The starting design is a 91-residue helical minibinder against a toxin from Deltaproteobacteria, whose sequence here may represent a single domain.

Target: MEFEWDSEKSRFNKIKHDVSFEEAIAVWENIHMEVRNLAHSEDTEKRSATMGWIGKKLYVVIWTKRKNKIRIISVRRAREREEAIFFKKVQE

Starting binder: GPDSPLSPSFAAYLIEEFEKFGADGERFLTAVLTNPNASINQLLDAYTVYEAERKAAGESPAARRRRLALYDLLAKVYFAIAAAEDDDDDD

This is the structural model for those sequences.
């Protein structure tokens, strides 16, 4: 699995959310859930969300597929509702 | 911004997907299209009641798959809204 990102956006994400895009790769290393093809906009670039662990905390990563790479767009701590979705999904 | 409406193409997608669930889907669809930011958490809570009712009624494997697919669609709406909020914060 290969990743890419805009380095300046990763730096801003670290300032805003205390997590870099490099750190975000960890969400794919353990049990995680994905919601693919979020058709939010009119453009052709569909986004996806992956939720998983970075250390002892749950995070949500927003990404898009580019060729064979995952392009990370943002990462932040999971909200309470998102944690509830995670635990329900991984137990069913 | 925090009040961004769903795009027209995403709304059309949701109409197609929720129609697959018949009357069960119609209620969820109407609420999502009317006020997605305010209603999606309420709909996820309402799903818990719906889930309990379907389990108590005795679900076939096919009925269970349909119920789980409905939950997946509600989660997809949630994350579509969340993804828009994340992008807009610094623009």
């Amino acid at each position: 699995m290969e990743f890419e990102w805009d380095s300046e956006k990763s730096r801003f994400n670290k300032i805003k959310h205390d997590v870099s895009f490099e750190e975000a790769i960890a969400v794919w290393e353990n049990i995680h859930m994905e919601v693919r093809n979020l058709a939010h906009s009119e453009d052709t670039e569909k986004r996806s969300a992956t939720m998983g662990w970075i250390g002892k905390k749950l995070y949500v990563v927003i990404w898009t597929k580019r060729k064979n790479k995952i392009r990370i767009i943002s990462v932040r701590r999971a909200r309470e509702r998102e944690e509830a979705i995670f635990f329900k999904k991984v137990q069913e | 911004g925090p009040d961004s409406p769903l795009s027209p193409s995403f709304a059309a997608y949701l109409i197609e997907e929720f129609e697959k669930f018949g009357a069960d889907g119609e209620r969820f669809l109407t609420a999502v299209l009317t006020n997605p930011n305010a209603s999606i958490n309420q709909l996820l809570d309402a799903y818990t009641v719906y889930e309990a009712e379907r389990k108590a009624a005795g679900e076939s494997p096919a009925a269970r798959r349909r119920r789980l697919a409905l939950y997946d669609l509600l989660a997809k709406v949630y994350f579509a809204i969340a993804a828009a909020e994340d992008d807009d914060d610094d623009d």

Structures and binding changes alike come from computer prediction rather than laboratory measurement.

The binder rests mainly on its third and fourth helices. In helix 4, its F79 sits in a largely nonpolar patch formed by target V35, L38, M51, V60, E82 and I85, while its Y71 and Y78 flank target I85. From helix 3, binder D45 and E51 form salt bridges with target R81 and K88. Each step mutates the parent sequence, meaning the best design so far.

## Step 1: Helices 3 and 4

How does the binder fare with E51->D, K76->L and A80->L?

It is predicted to bind worse. D51 keeps the salt bridge to target K88, and L80 gains packing against target L38. However, leucine at 76 cannot replace lysine's hydrogen bonds to the backbone of target R36 and N37, and binder E85 loses target R79. These polar losses may outweigh the added packing.

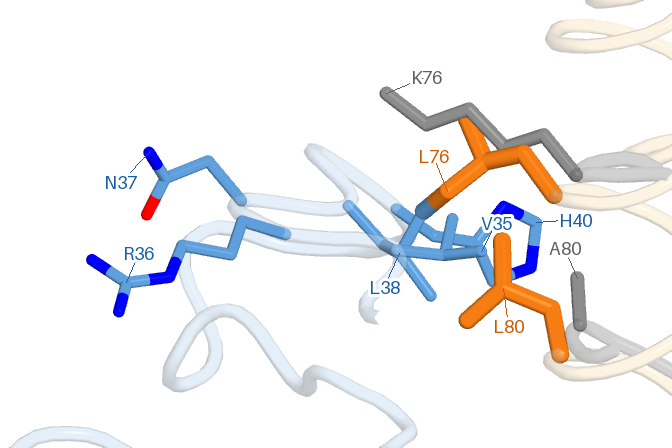
Binder K76->L and A80->L near target V35, R36, N37 and L38, with old side chains gray, new ones orange and target residues blue. The close-ups each come from a single predicted structure, whose polar contacts are dashed; a bond that most other predictions lack is treated as absent in the text.

## Step 2: New rings

What follows from E51->Y, F79->H and A82->W?

The calculation strongly disfavors them and finds no reliable placement for the binder. Before, E51 paired with target K88, F79 filled the nonpolar patch and A82 only grazed the target. A more polar ring at 79 and bulk at 82 are plausible liabilities, but cannot be judged separately.

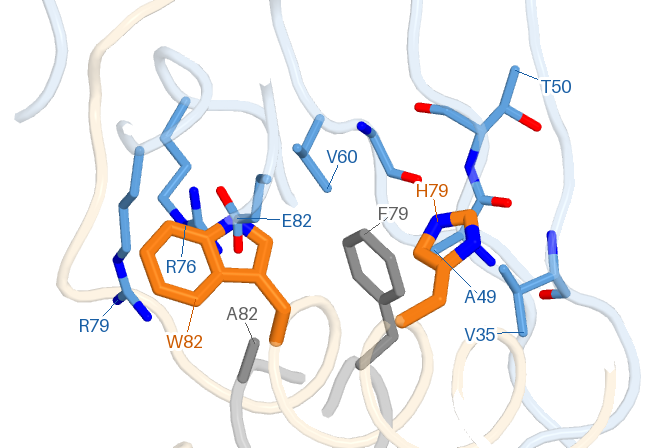
Binder F79->H and A82->W, overlaid on the parent pose, near target V35, V60, R76 and E82.

## Step 3: Arginine at 47

Does Y47->R in helix 3 help or hurt?

It is expected to hurt greatly. The tyrosine lay against target K88, whereas the mutant has no dependable bound arrangement. Repulsion between arginine and that lysine is a reasonable inference.

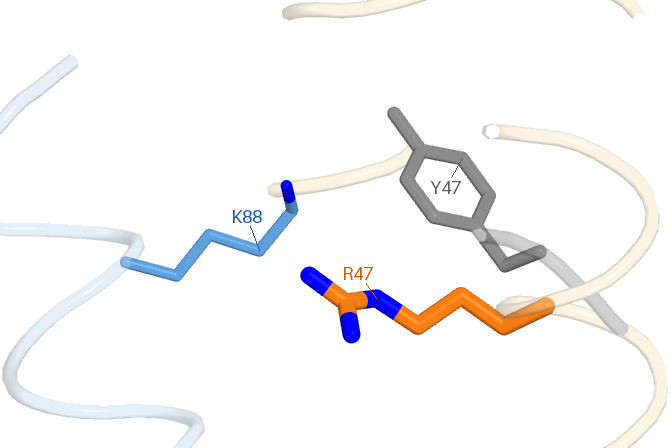
Binder Y47->R, overlaid on the parent pose, beside target K88.

## Step 4: Glycine at 75

What does A75->G do in helix 4?

The mutant is inferior by the score. Alanine only brushed target I85, and glycine's contacts are similarly faint. Nearby, though, binder F79 trades target L38 and I85 for M33. Glycine's flexibility may unsettle the helix that positions this ring.

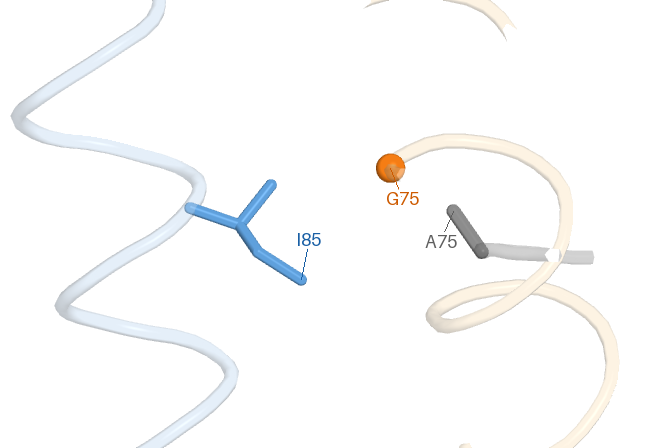
Binder A75->G beside target I85.

## Step 5: Glutamate at 47

How does Y47->E compare with the parent sequence?

It is predicted to bind worse. Glutamate replaces packing against target K88 with a salt bridge, but binder D45 loses its bridge to target R81, among other rearrangements. With both charged replacements disfavored, this position appears to prefer tyrosine's broad ring, and to tolerate negative charge better than positive.

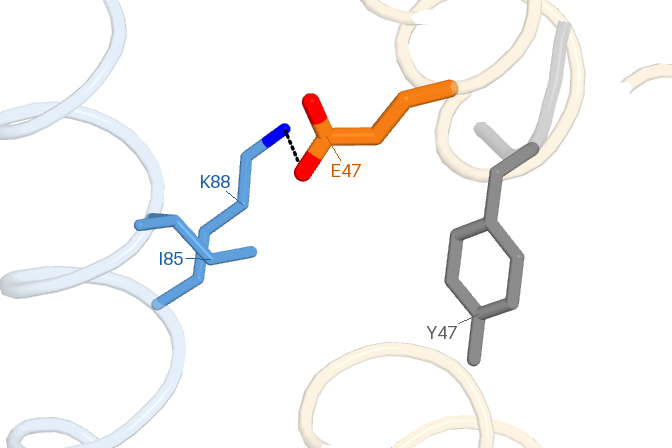
Binder Y47->E near target I85 and K88.

## Step 6: Along helix 4

What is the effect of Y71->W, F79->Y and A80->Q?

Predicted binding is far worse. W71 loses target K89, and Y79 gains target M33 but leaves L38, V60 and I85, although binder Q80 now meets target L38. The added hydroxyl at 79 may suit the nonpolar patch poorly, but the other mutations could contribute.

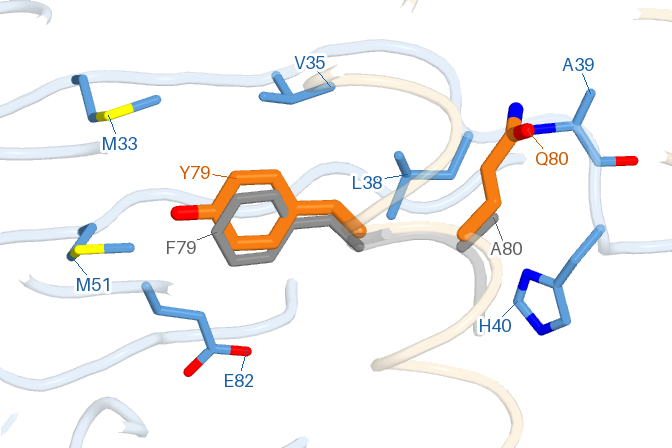
Binder F79->Y and A80->Q near target M33, V35, L38, M51 and E82.

## Step 7: Aspartate at 41

Does N41->D in helix 3 change the prediction?

It is about level by the score, so the parent sequence stays. The backbone hydrogen bond to target R81 persists, and the side-chain hydrogen bond becomes a salt bridge. The cost of drawing water away from a charge may offset the added attraction.

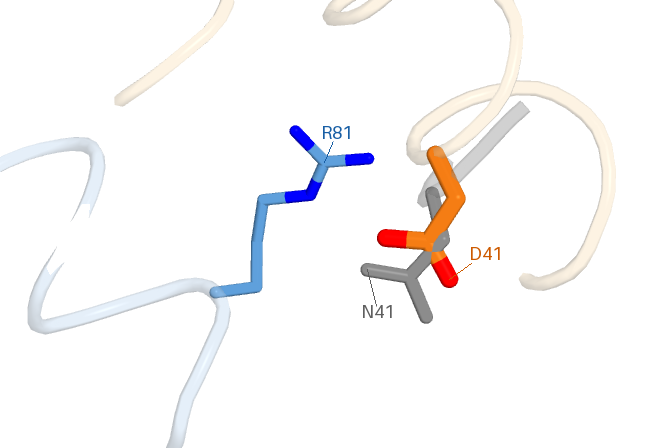
Binder N41->D beside target R81.

## Step 8: Charges and a proline

How do Y47->E, E51->K and L68->P fare together?

They are heavily disfavored by the calculation. E47 pairs with target R81, but K51 now puts positive charge beside target K88, where there was a salt bridge. P68 loses contact with target E92 and may distort helix 4, since proline lacks a backbone hydrogen-bond donor.

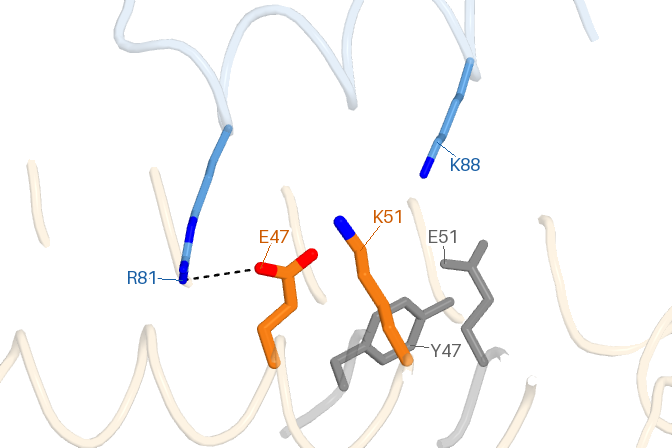
Binder E51->K and Y47->E near target R81 and K88, with the old binder overlaid on the new pose.

## Step 9: A hydroxyl in helix 1

What does F10->Y do?

The mutant is predicted to bind better and becomes the parent sequence. Phenylalanine touched target A39 and H40, while tyrosine keeps only H40, and binder K76 loses its hydrogen bond to target R36. The contacts do not explain the gain.

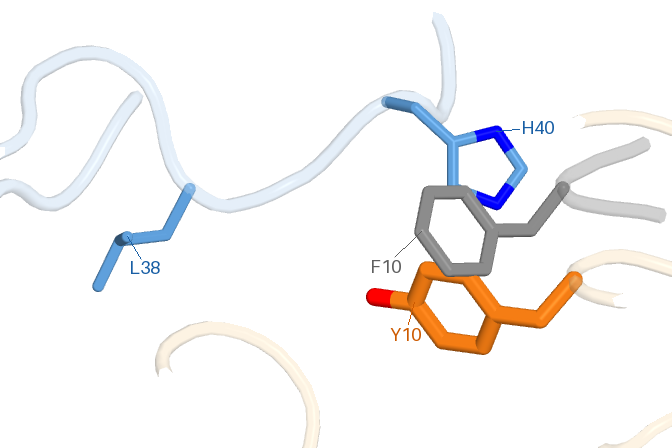
Binder F10->Y near target L38 and H40, with the old binder overlaid on the new pose.

## Step 10: Charges and a ring

What comes of T48->D, Y71->F and Y78->R?

The calculation favors them, and all are carried forward. Position 48, previously without a lasting contact, now forms salt bridges with target R81 and K88. R78 gives up packing against target R81 but pairs with target E82, despite the nearby positive charge of target R79. F71 keeps tyrosine's contacts. Better charge matching is a likely explanation, though no mutation is isolated.

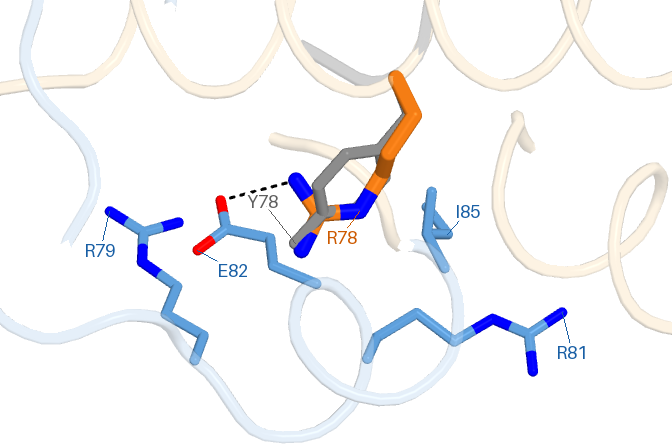
Binder Y78->R among target R79, R81, E82 and I85.

## Step 11: Asparagine at 90

Does D90->N, near the binder's end, matter?

Predicted binding is essentially unchanged, and the mutation is not kept. Aspartate skimmed target K9, whereas asparagine hydrogen-bonds to target K16. A bond so near the chain's end may be too mobile to add much.

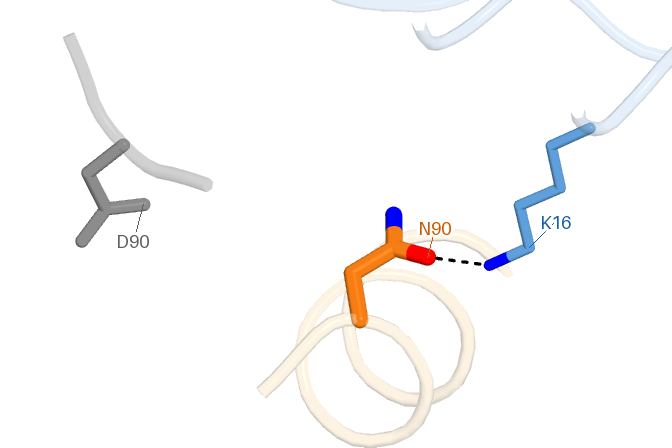
Binder D90->N beside target K16, with the old binder overlaid on the new pose.

## Step 12: Position 68 and the acidic end

How does the design respond to L68->A, D87->N and D89->E?

The set is expected to hurt. A68 no longer reaches target E92. Position 87 exchanges a salt bridge, made with target K16 in this parent, for a hydrogen bond to target R47, and E89 only grazes target K16. Lost packing and lost charge pairing could both contribute.

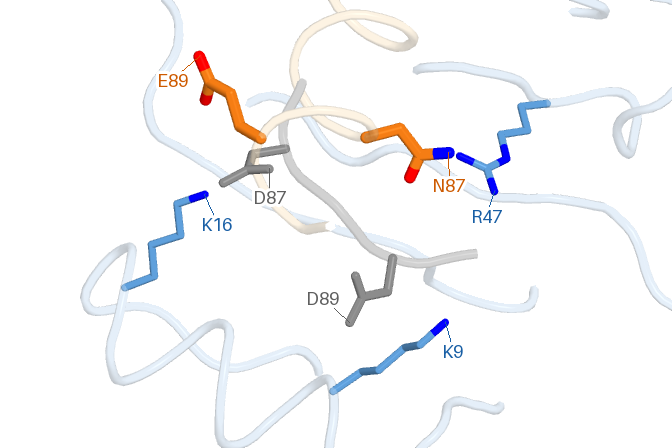
Binder D87->N and D89->E near target K9, K16 and R47.

## Step 13: Helices 2 and 4

Where do L29->K, A75->L and D90->N leave the design?

It is superior by the score and becomes the parent sequence. Where alanine hardly reached the target, L75 lies against target V35 and I85, and binder F79 gains target L38 and A49. K29 makes no lasting contact, and N90 was neutral alone. Leucine filling spare space is therefore the likeliest cause, though it is not tested separately.

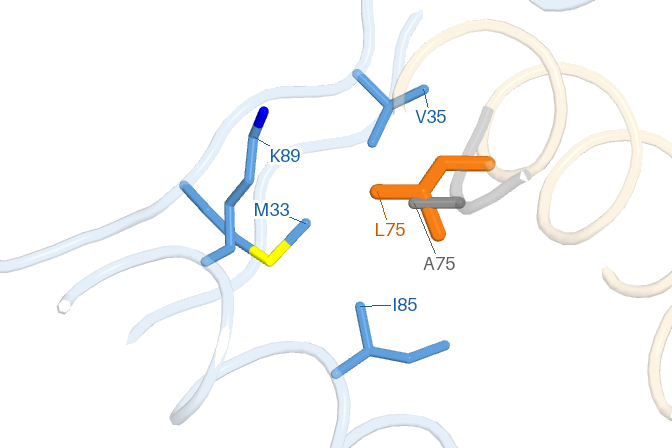
Binder A75->L among target M33, V35, I85 and K89.

## Step 14: Polar side chains in helix 4

Do L68->R, V77->S and D87->E help or hurt?

They are expected to hurt badly. R68 turns packing against target E92 into a salt bridge, but E87 loses the bridge to target R47, and S77 loses a faint contact with target A39. Binder D48 also parts from target K88. The new charge pair apparently cannot cover these losses.

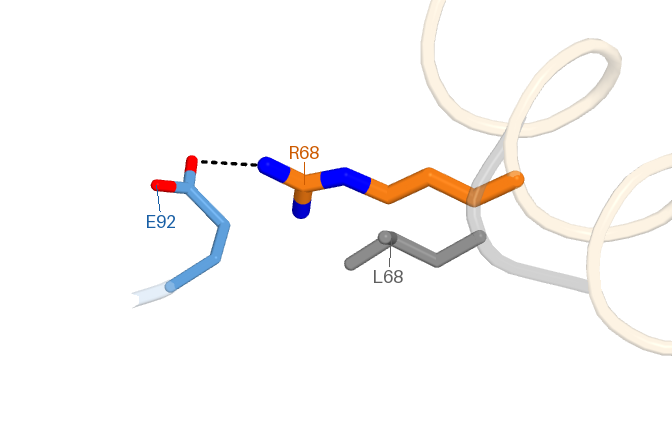
Binder L68->R beside target E92.

## Step 15: Larger aromatics

What happens with F71->Y, L75->W and D86->W?

The result is far inferior by the score. Y71 keeps the same partners. W75 spreads onto target M33 and K89, while binder F79 loses target V35 and L38, suggesting crowding. W86 reaches target V60 and I62 but gives up salt bridges to target R76 and R79.

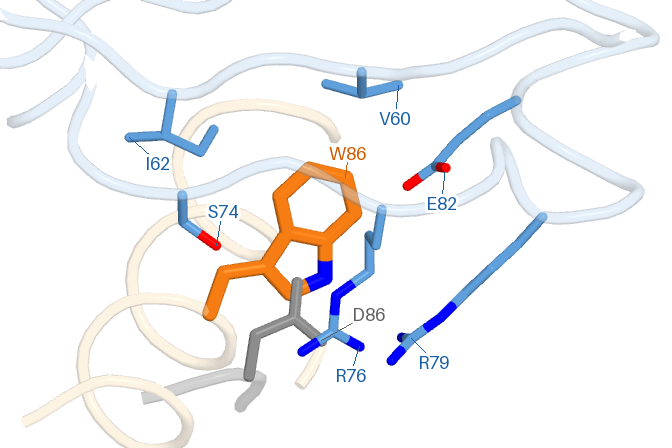
Binder D86->W near target V60, I62, R76 and R79.

## Step 16: Branched side chains and an amide

How do D72->Q, F79->I and A83->L compare with the parent sequence?

The mutant is predicted to bind far worse. Q72 loses the salt bridge to target K89, I79 retains only target L38 and A49, and L83 touches target I62 as alanine did. The binder also shifts position, perhaps because isoleucine cannot cover the patch as a flat ring does.

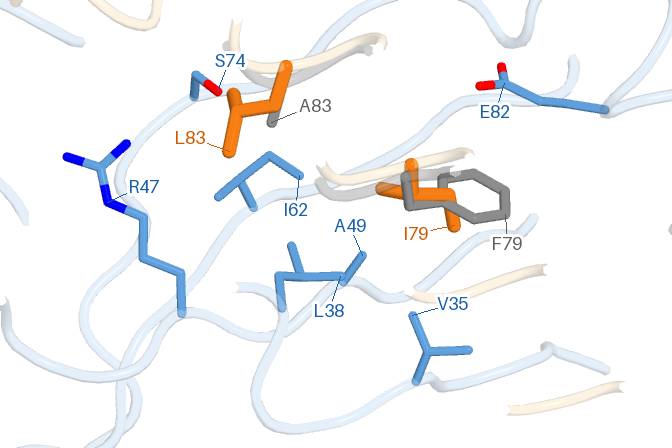
Binder F79->I and A83->L near target V35, L38, A49 and I62.

## Step 17: Positions 68, 79 and 90

What do L68->F, F79->M and N90->Q do?

They are strongly disfavored by the calculation. F68 still meets target E92, and Q90 loses only glancing contacts. M79 keeps target V60 and E82 but leaves V35, L38, A49 and M51, making the missing ring the leading suspect.

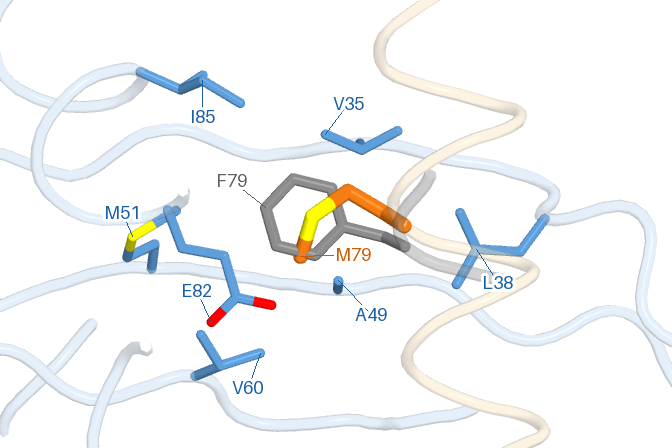
Binder F79->M near target V35, L38, A49, M51, V60 and E82.

## What this target wants

The best design comes from step 13 and is predicted to bind far better than the start, with a confidently modelled interface. It carries F10->Y, L29->K, T48->D, Y71->F, A75->L, Y78->R and D90->N.

Final binder: GPDSPLSPSYAAYLIEEFEKFGADGERFKTAVLTNPNASINQLLDAYDVYEAERKAAGESPAARRRRLALFDLLLKVRFAIAAAEDDDDND

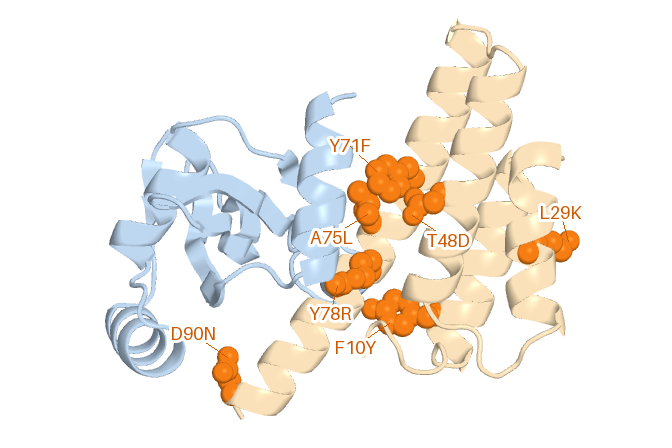
The final complex, with the target pale blue, the binder pale orange and side chains that differ from the start as orange spheres.

The predictions favor a nonpolar center on helix 4. Binder F79 covers target V35, L38, A49, M51 and V60, with L75 beside it and F71 against target K88 and K89. Every variant replacing F79 fares far worse, although each carries other mutations. Single mutations support tyrosine at binder positions 10 and 47.

Around that center, the predictions favor complementary charges. Binder D45, D48, E51 and D72 face target R81, K88 and K89, binder R78 pairs with target E82, and binder E85, D86 and D87 meet target R79, R76 and R47.

They disfavor glycine at binder position 75 and either charge at 47. The combined mutations also caution against lysine at 51, proline at 68 and tryptophan at 75 or 86. An added salt bridge is not reliably expected to help, especially when existing contacts are lost along with the change.